# Fitting a nanobody to a helical patch on SRP19

How do you grip a surface where greasy side chains sit among charged and polar ones? That is the problem at this site on the signal recognition particle 19 kDa protein (SRP19) from Thermoprotei. Its helices and loops present leucine, isoleucine and tyrosine alongside lysines, serines and acidic residues, and any polar group that a binder buries needs a partner to replace the water it loses.

Everything said here about structures and binding comes from computed predictions, not measurements.

Target: MNFFPKRILWLSYFDPNIPRRLGRRIPKKSLIRRPRPEEILEACKSLGIKCEINKEKRYPRLWYQESFMITAYYDGKKTELIKSLLKILQNIIRK

Starting nanobody: EVQLVESGGGLVQAGGSLRLSCVASGIDVDLSALAWYRQPPGNERDWVATILPVGTTYADSVKGRFTVSRDNAKNTLYLQMNSLEPEDTATYYCWDRYNKIWGQGTLVTVSS

Predicted structure:
Amino acid sequence: MNFFPKRILWLSYFDPNIPRRLGRRIPKKSLIRRPRPEEILEACKSLGIKCEINKEKRYPRLWYQESFMITAYYDGKKTELIKSLLKILQNIIRK
Amino acid sequence: EVQLVESGGGLVQAGGSLRLSCVASGIDVDLSALAWYRQPPGNERDWVATILPVGTTYADSVKGRFTVSRDNAKNTLYLQMNSLEPEDTATYYCWDRYNKIWGQGTLVTVSS
């Protein structure tokens, strides 16, 4: 068995255009736009972390947007995972 | 091509300290998930620590004694080992989680 514990993340965590009360978990100016699902998967891959996106599940307060659920298989702290993914996404999205 | 080269191993007395280096090429250590493993003589490789761009995780057996860090300017990962015990004797390897690339290893021998 090589399964890591699941960490549930939401695409809205990384959306600079929404307030924290609606799900943002990153500093407001840390990205220029919400990442595409593909970019999340690329960031996970570059860290060797298995990630899955479920487009049938949406963040409850943002059901009307593309605020998809992300399952990351990772055995460390969720806050460190979010910050590590952000650092990679800043490199991907910056051009 | 990704390459990892460990150095800094040697003979040290119990209670002593040693700093290992892992010089990387073909990757950016600042944006990588890297790890230290060790292989005691006659045994399998054991996980020691993992470092992500943010955050570090350690095996229980080394917590408080070992510290992982990096120097982005030198593209180098470090393992600071303090309060060494004979049970820490092993060949120590640097590992790239994404590329599945191992270094060649550096031998640490801790004598009584």
């Amino acid at each position: 068995m090589n399964f890591f514990p699941k960490r549930i993340l939401w695409l809205s965590y990384f959306d600079p255009n929404i307030p924290r009360r609606l799900g943002r978990r990153i500093p407001k100016k840390s990205l220029i736009r919400r990442p595409r699902p593909e970019e999340i998967l690329e960031a996970c891959k570059s860290l060797g972390i298995k990630c899955e996106i479920n487009k049938e599940k949406r963040y409850p307060r943002l059901w009307y947007q593309e605020s998809f659920m992300i399952t990351a298989y990772y055995d460390g702290k969720k806050t460190e995972l979010i910050k590590s993914l952000l650092k990679i996404l800043q490199n991907i999205i910056r051009k | 091509e990704v390459q990892l080269v460990e150095s800094g191993g040697g003979l040290v007395q119990a209670g002593g300290s040693l700093r290992l280096s892992c010089v990387a090429s073909g990757i950016d250590v600042d944006l990588s998930a890297l790890a230290w493993y060790r292989q005691p003589p006659g045994n399998e490789r054991d996980w020691v620590a993992t470092i992500l761009p943010v955050g570090t995780t350690y095996a229980d057996s080394v917590k408080g004694r070992f510290t992982v860090s990096r120097d982005n300017a030198k593209n180098t990962l470090y393992l600071q080992m303090n309060s060494l015990e004979p049970e820490d004797t092993a060949t120590y390897y640097c590992w790239d989680r994404y590329n599945k690339i191992w270094g060649q290893g550096t031998l640490v021998t801790v004598s009584s």

Numbering runs sequentially along each chain, with no antibody scheme. Every swap is in the nanobody, and each variant is built on and compared with the best design so far.

## L52D

Leu52 in CDR2 rests against target Tyr74 and Ser84. With aspartate there, the variant ranks far worse, and no reliable binding pose emerges. A short, charged side chain is probably a poor substitute for hydrocarbon beside an aromatic ring.

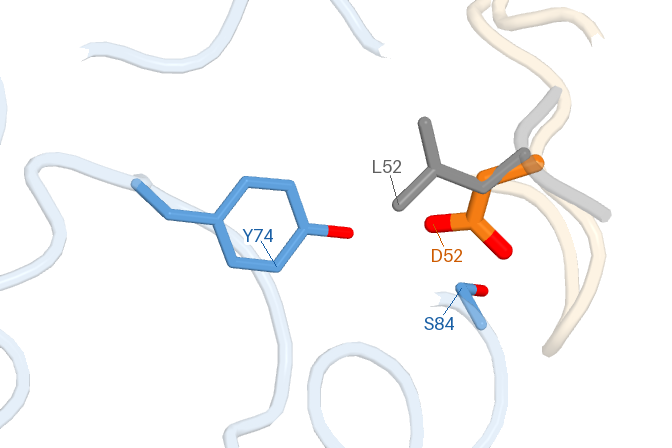
L52D laid onto the earlier pose near Tyr74 and Ser84, with the old side chain gray, the new one orange and target residues blue. These views use one predicted model apiece and draw its polar contacts as dashes; the description keeps to bonds found in a majority of the models.

## A33Y

Ala33 in CDR1 touches target Leu47. Tyrosine leaves the ranking about where it was, so alanine stays. The ring also lies against Leu47, and binder Pro53 gains contacts with target Lys87 and Ile88. There seems to be room for bulk, but no reward.

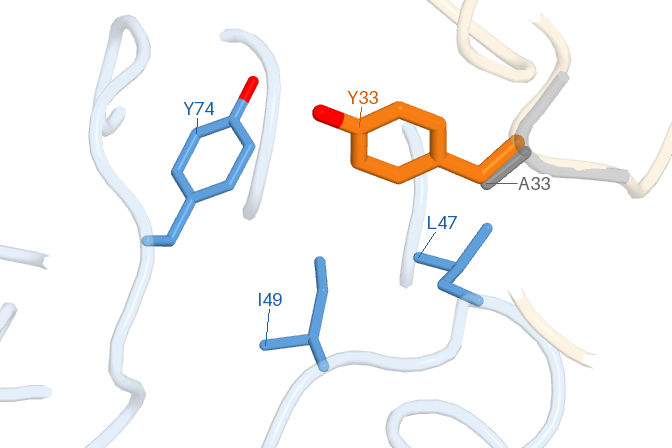
A33Y with target Leu47, Ile49 and Tyr74.

## L52F

This swap replaces Leu52, the neighbor of target Tyr74 and Ser84, with phenylalanine. The variant ranks better and becomes the best design so far. Phe52 gives up Ser84 but spans Leu47, Ile49 and Tyr74, suggesting that a broad ring covers this hydrophobic patch more fully. Binder Arg97 also gains a hydrogen bond to the backbone of target Leu47.

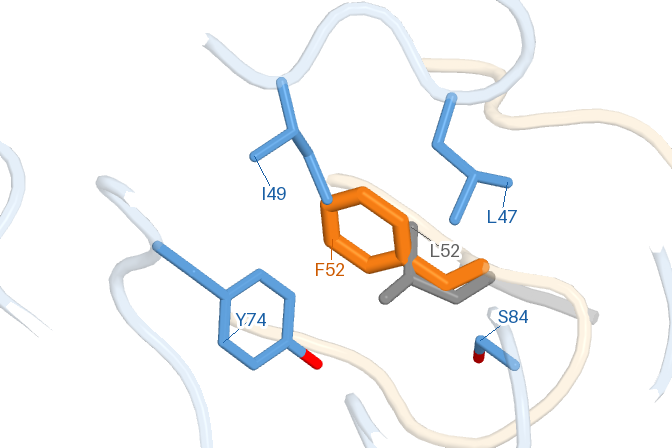
L52F with target Leu47, Ile49, Tyr74 and Ser84.

## S32Q

Ser32 in CDR1 has no consistent contact with the target. Lengthening it to glutamine ranks worse. Gln32 only grazes target Ser46 and Ile88, while binder Leu31 loses target Asn91 and Arg97 loses its bond to Leu47. Small gains nearby apparently do not repay the disturbance.

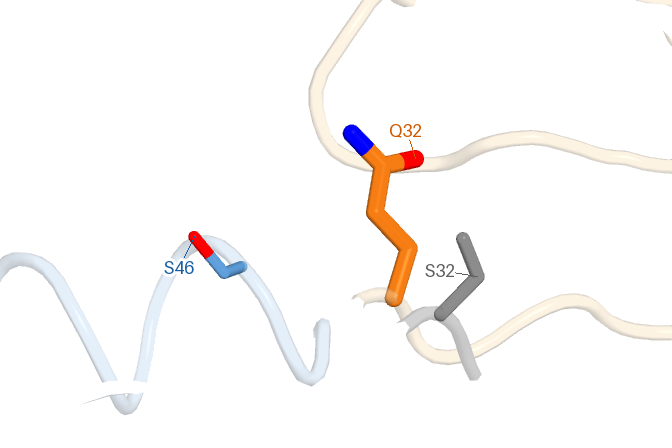
S32Q with target Ser46.

## G55N

Gly55 in CDR2 just brushes target Glu80. The asparagine variant ranks far worse and cannot be placed on the target with confidence. The loop may need glycine's small size or its unusual backbone freedom.

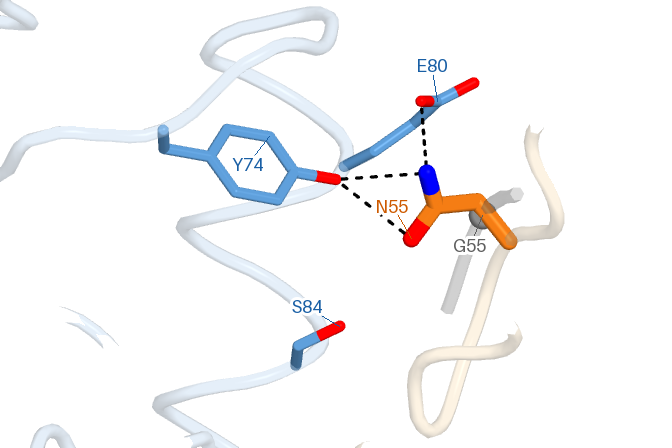
G55N with target Tyr74, Glu80 and Ser84.

## A33G

Removing the methyl group of Ala33, which meets target Leu47, makes no real difference to the ranking, and the swap is not kept. Gly33 forms a backbone-to-backbone hydrogen bond with target Ser46, perhaps offsetting the lost packing.

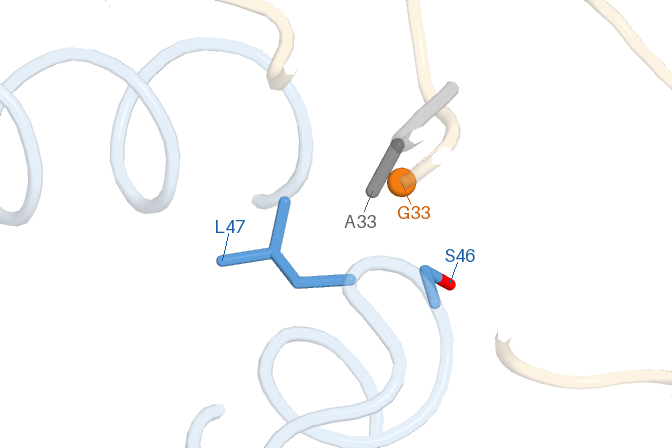
A33G with target Ser46 and Leu47.

## V54L

Val54 in CDR2 nestles against target Glu80, Lys83 and Ser84, and a backbone hydrogen bond links it to Ser84. Leucine ranks far worse, with no dependable pose. Since both residues are hydrophobic, shape is the likely issue: the longer side chain may not fit this close to the helix.

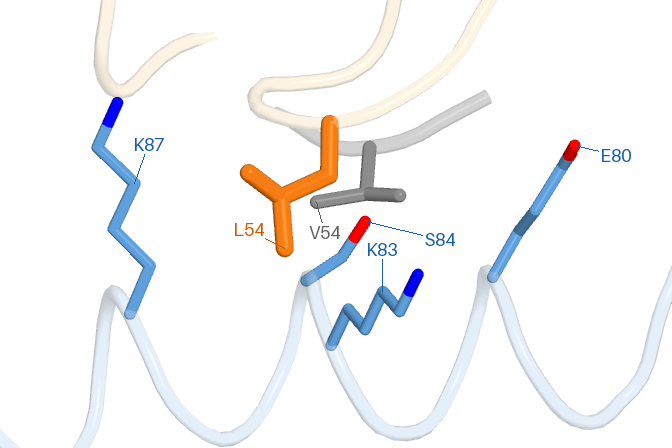
V54L with target Glu80, Lys83, Ser84 and Lys87.

## L31Q

Leu31 in CDR1 lies across target Lys87, Ile88 and Asn91. Putting glutamine here gives a variant that ranks far worse. Gln31 keeps Ile88 and hydrogen-bonds to Asn91, but no longer covers Lys87. Lysine has a long hydrocarbon stem, which leucine probably suits better than an amide does.

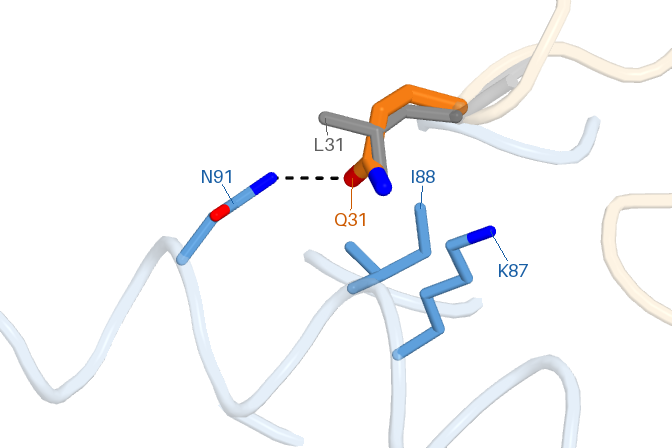
L31Q with target Lys87, Ile88 and Asn91.

## Y98P

Tyr98 in CDR3 leans on target Lys45 and Ser46. With proline the design ranks better, and the swap is carried forward alongside L52F. Pro98 contacts Ser46 and Leu47 instead. Its compact ring may sit better at the end of this helix, or it may stiffen CDR3 in a useful shape.

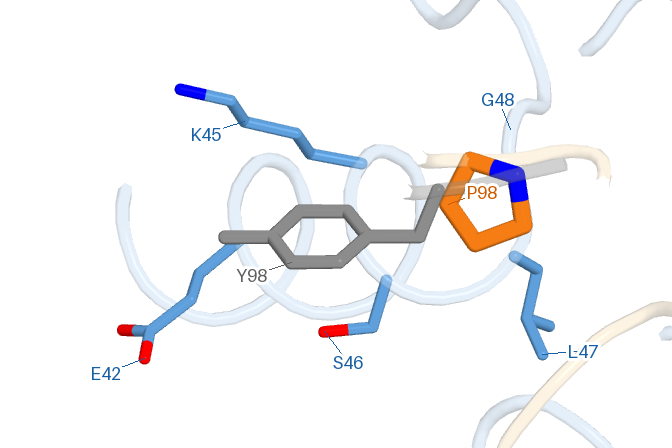
Y98P with target Glu42, Lys45, Ser46, Leu47 and Gly48.

## A33G with Pro98 present

Ala33, still touching target Leu47, is again trimmed to glycine. The variant ranks about level, so alanine remains. The backbone bond to target Ser46 reappears, while binder Arg97 loses its packing on target Phe4 and Gly48, and Pro98 shifts from Leu47 to Gly48. Gains and losses seem to cancel.

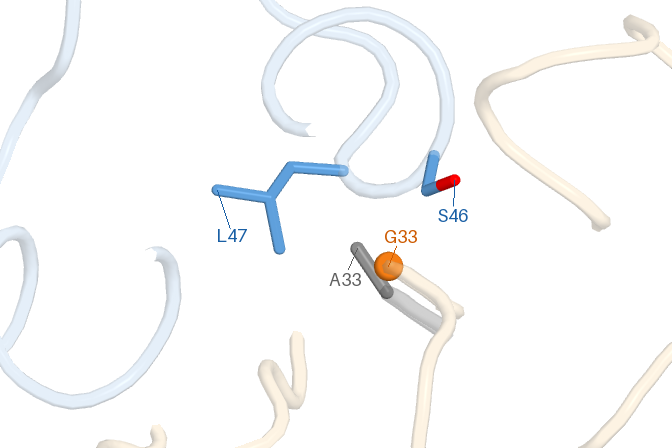
A33G in the Pro98 design, with target Ser46 and Leu47.

## T57S

Thr57 in CDR2 makes only glancing contact with target Asp75. Serine ranks much the same and is not adopted. It has no stable target contact, so threonine's methyl group appears to contribute little in this design.

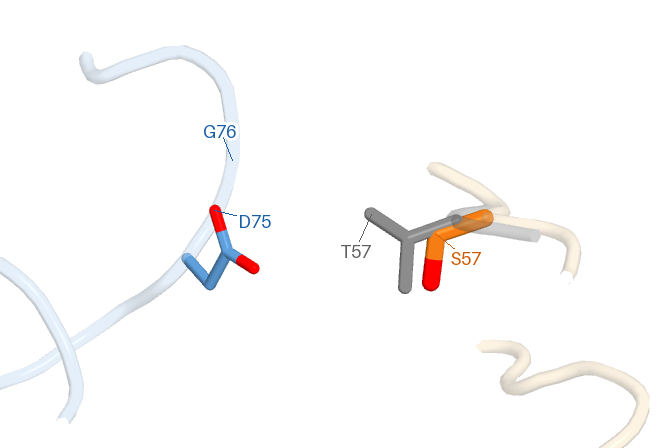
T57S with target Asp75 and Gly76.

## F52Y

Phe52 covers target Leu47, Ile49 and Tyr74. Adding a hydroxyl to make tyrosine ranks better, and this becomes the best design so far. Tyr52 keeps Tyr74, leaves Leu47 and Ile49, and hydrogen-bonds to Asp75. Binder Thr57 now bonds to Asp75 too, although Arg97 loses its bonds to the backbone of target Leu47 and Gly48. The likely advantage is a ring that packs while also donating a hydrogen bond to the carboxylate.

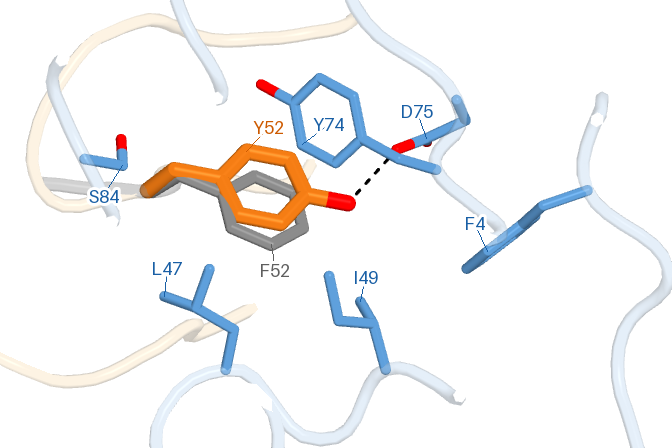
F52Y with target Phe4, Leu47, Ile49, Tyr74, Asp75 and Ser84.

## L31E

Glutamate replaces Leu31, which packs along target Lys87, Ile88 and Asn91. The result ranks worse. Glu31 hydrogen-bonds to Asn91 but loses leucine's packing and forms no salt bridge with Lys87. As with glutamine, a polar bond seems poor compensation for nonpolar coverage.

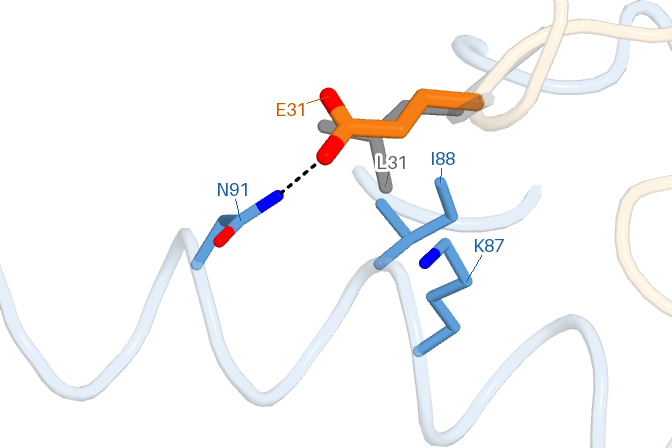
L31E with target Lys87, Ile88 and Asn91.

## P53L

Pro53 in CDR2 sits among target Leu47, Ser84, Lys87 and Ile88. Swapping in leucine ranks far worse. Leu53 retains all but Leu47, yet CDR1 suffers: binder Asp30 loses its salt bridge to Lys87, and Leu31 comes off Lys87 and Ile88. The larger, more flexible residue may unsettle the way both loops meet the helix.

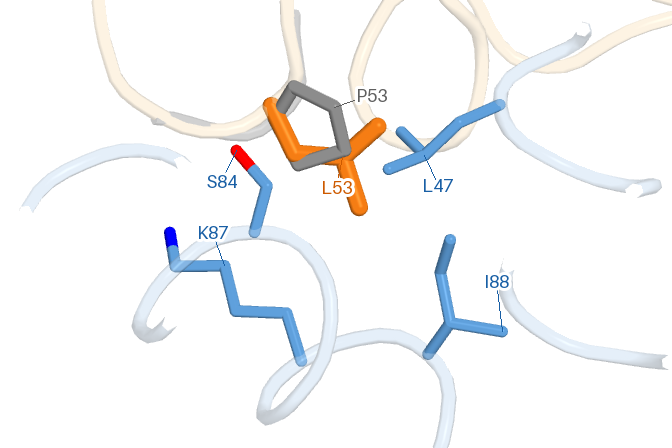
P53L with target Leu47, Ser84, Lys87 and Ile88.

## G55S

Gly55, at the edge of target Glu80, becomes serine. This variant ranks far worse. Ser55 hydrogen-bonds to target Tyr74 and touches Glu80, but binder Tyr52 and Thr57 both lose their bonds to Asp75. Together with the asparagine result, this suggests that even a small side chain disturbs CDR2.

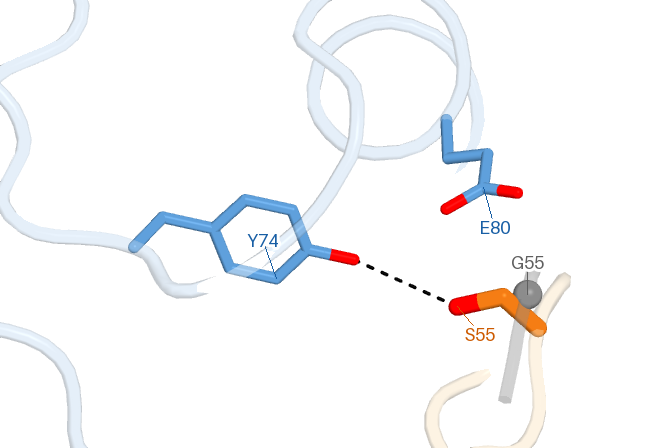
G55S with target Tyr74 and Glu80.

## A33Q

Here Ala33 and its contact with target Leu47 give way to glutamine. The design ranks far worse. Gln33 hydrogen-bonds to the Leu47 backbone, while binder Thr57 loses target Asp75 and Tyr52 stops packing on it. Size alone is an unlikely cause, since tyrosine is tolerated in the starting design. The amide may suit this hydrophobic spot poorly, or disturb the newer Tyr52 arrangement.

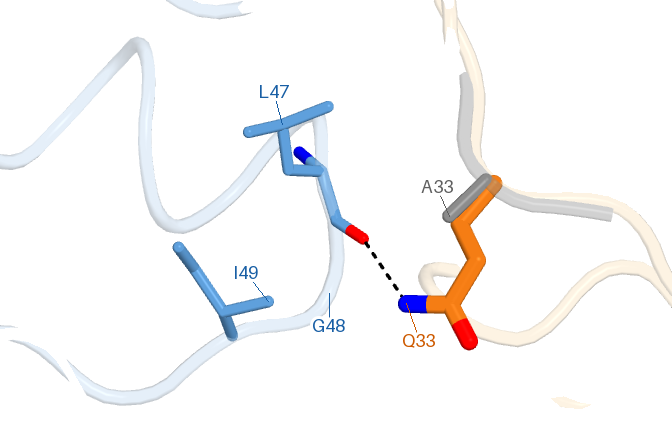
A33Q with target Leu47, Gly48 and Ile49.

## L31S

Leu31, against target Lys87, Ile88 and Asn91, is shortened to serine, which ranks worse. Ser31 only skims those residues and Ser46, and binder Pro53 loses target Ile88. All the polar replacements point to a need for hydrophobic bulk here.

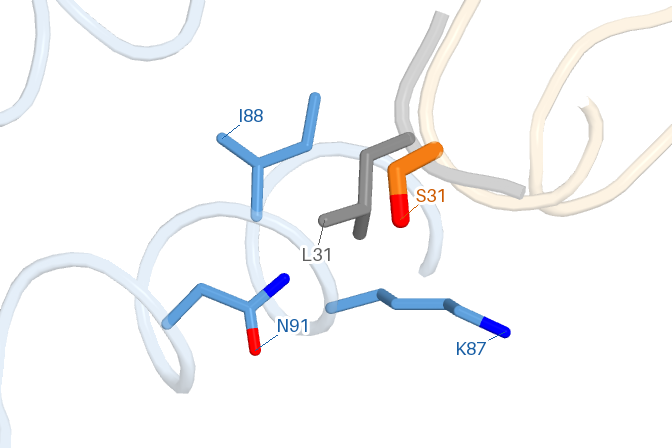
L31S with target Lys87, Ile88 and Asn91.

## P53I

Isoleucine takes the place of Pro53 amid target Leu47, Ser84, Lys87 and Ile88. The variant ranks worse. Ile53 keeps the same partners, but the salt bridge from binder Asp30 breaks and Leu31 loses target Ile88 and Asn91. As with leucine, the cost seems to fall on CDR1.

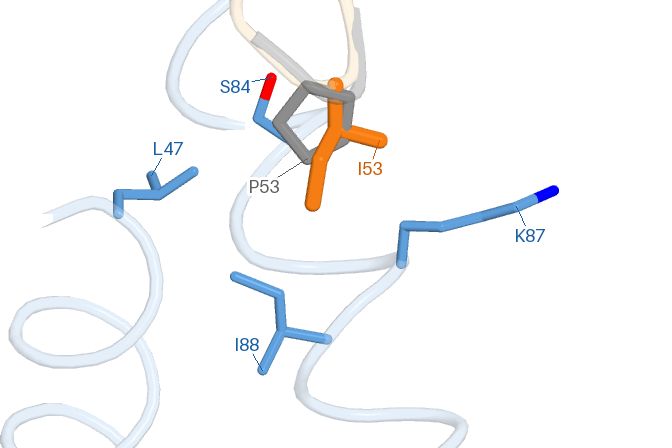
P53I with target Leu47, Ser84, Lys87 and Ile88.

## P53T

Threonine offers a polar alternative to Pro53 and its packing on target Leu47, Ser84, Lys87 and Ile88. It ranks worse. Thr53 hydrogen-bonds to the side chain and backbone of Ser84 and still touches Ile88, but lets go of Leu47 and Lys87. Proline's compact, rigid ring is probably what these replacements all lack.

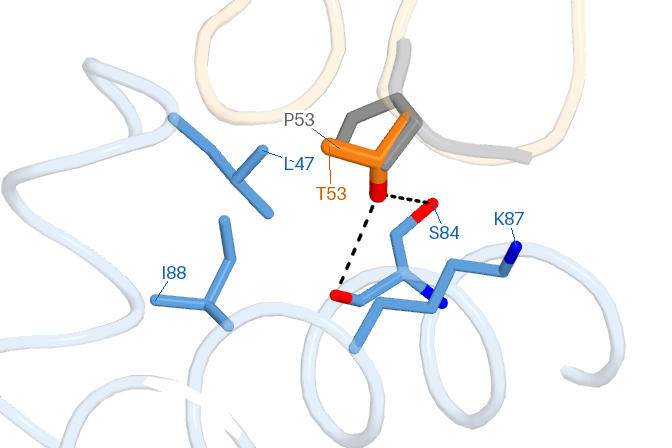
P53T with target Leu47, Ser84, Lys87 and Ile88.

## What this target wants from a binder

The best design overall carries L52Y, reached through phenylalanine, and Y98P. It ranks far better than the start, and its interface is predicted with confidence.

Final nanobody: EVQLVESGGGLVQAGGSLRLSCVASGIDVDLSALAWYRQPPGNERDWVATIYPVGTTYADSVKGRFTVSRDNAKNTLYLQMNSLEPEDTATYYCWDRPNKIWGQGTLVTVSS

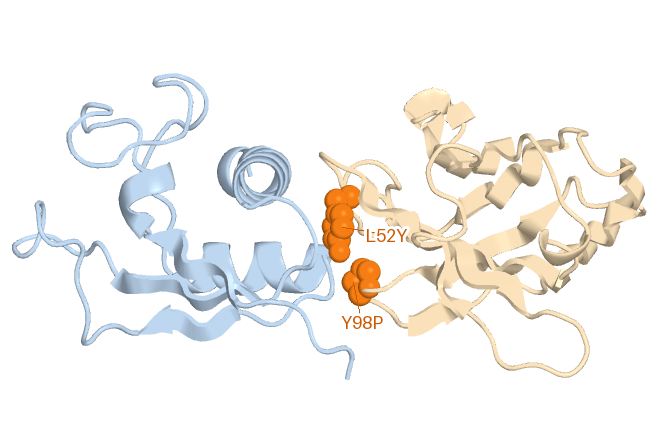
The final complex, with the target pale blue, the binder pale orange and the side chains that differ from the start as orange spheres.

The predictions favor close nonpolar packing along the target helix from Glu80 to Asn91, supplied by binder Leu31, Pro53 and Val54. Binder Asp30 adds a salt bridge to Lys87, though it is never swapped. At binder position 52 they favor an aromatic ring against target Tyr74, preferably tyrosine, which joins Thr57 in hydrogen-bonding to Asp75. In CDR3 they favor proline at 98 against target Ser46, while the untested Arg97 lies across target Phe4, Leu47 and Gly48.

They argue against polar residues at binder position 31, glutamine at 32 or 33, aspartate at 52, leucine at 54, and replacing Pro53 or Gly55. Above all, they discourage trading good packing or loop shape for a new hydrogen bond. The bonds to Asp75 accompany better predicted binding in a design that keeps its ring against Tyr74.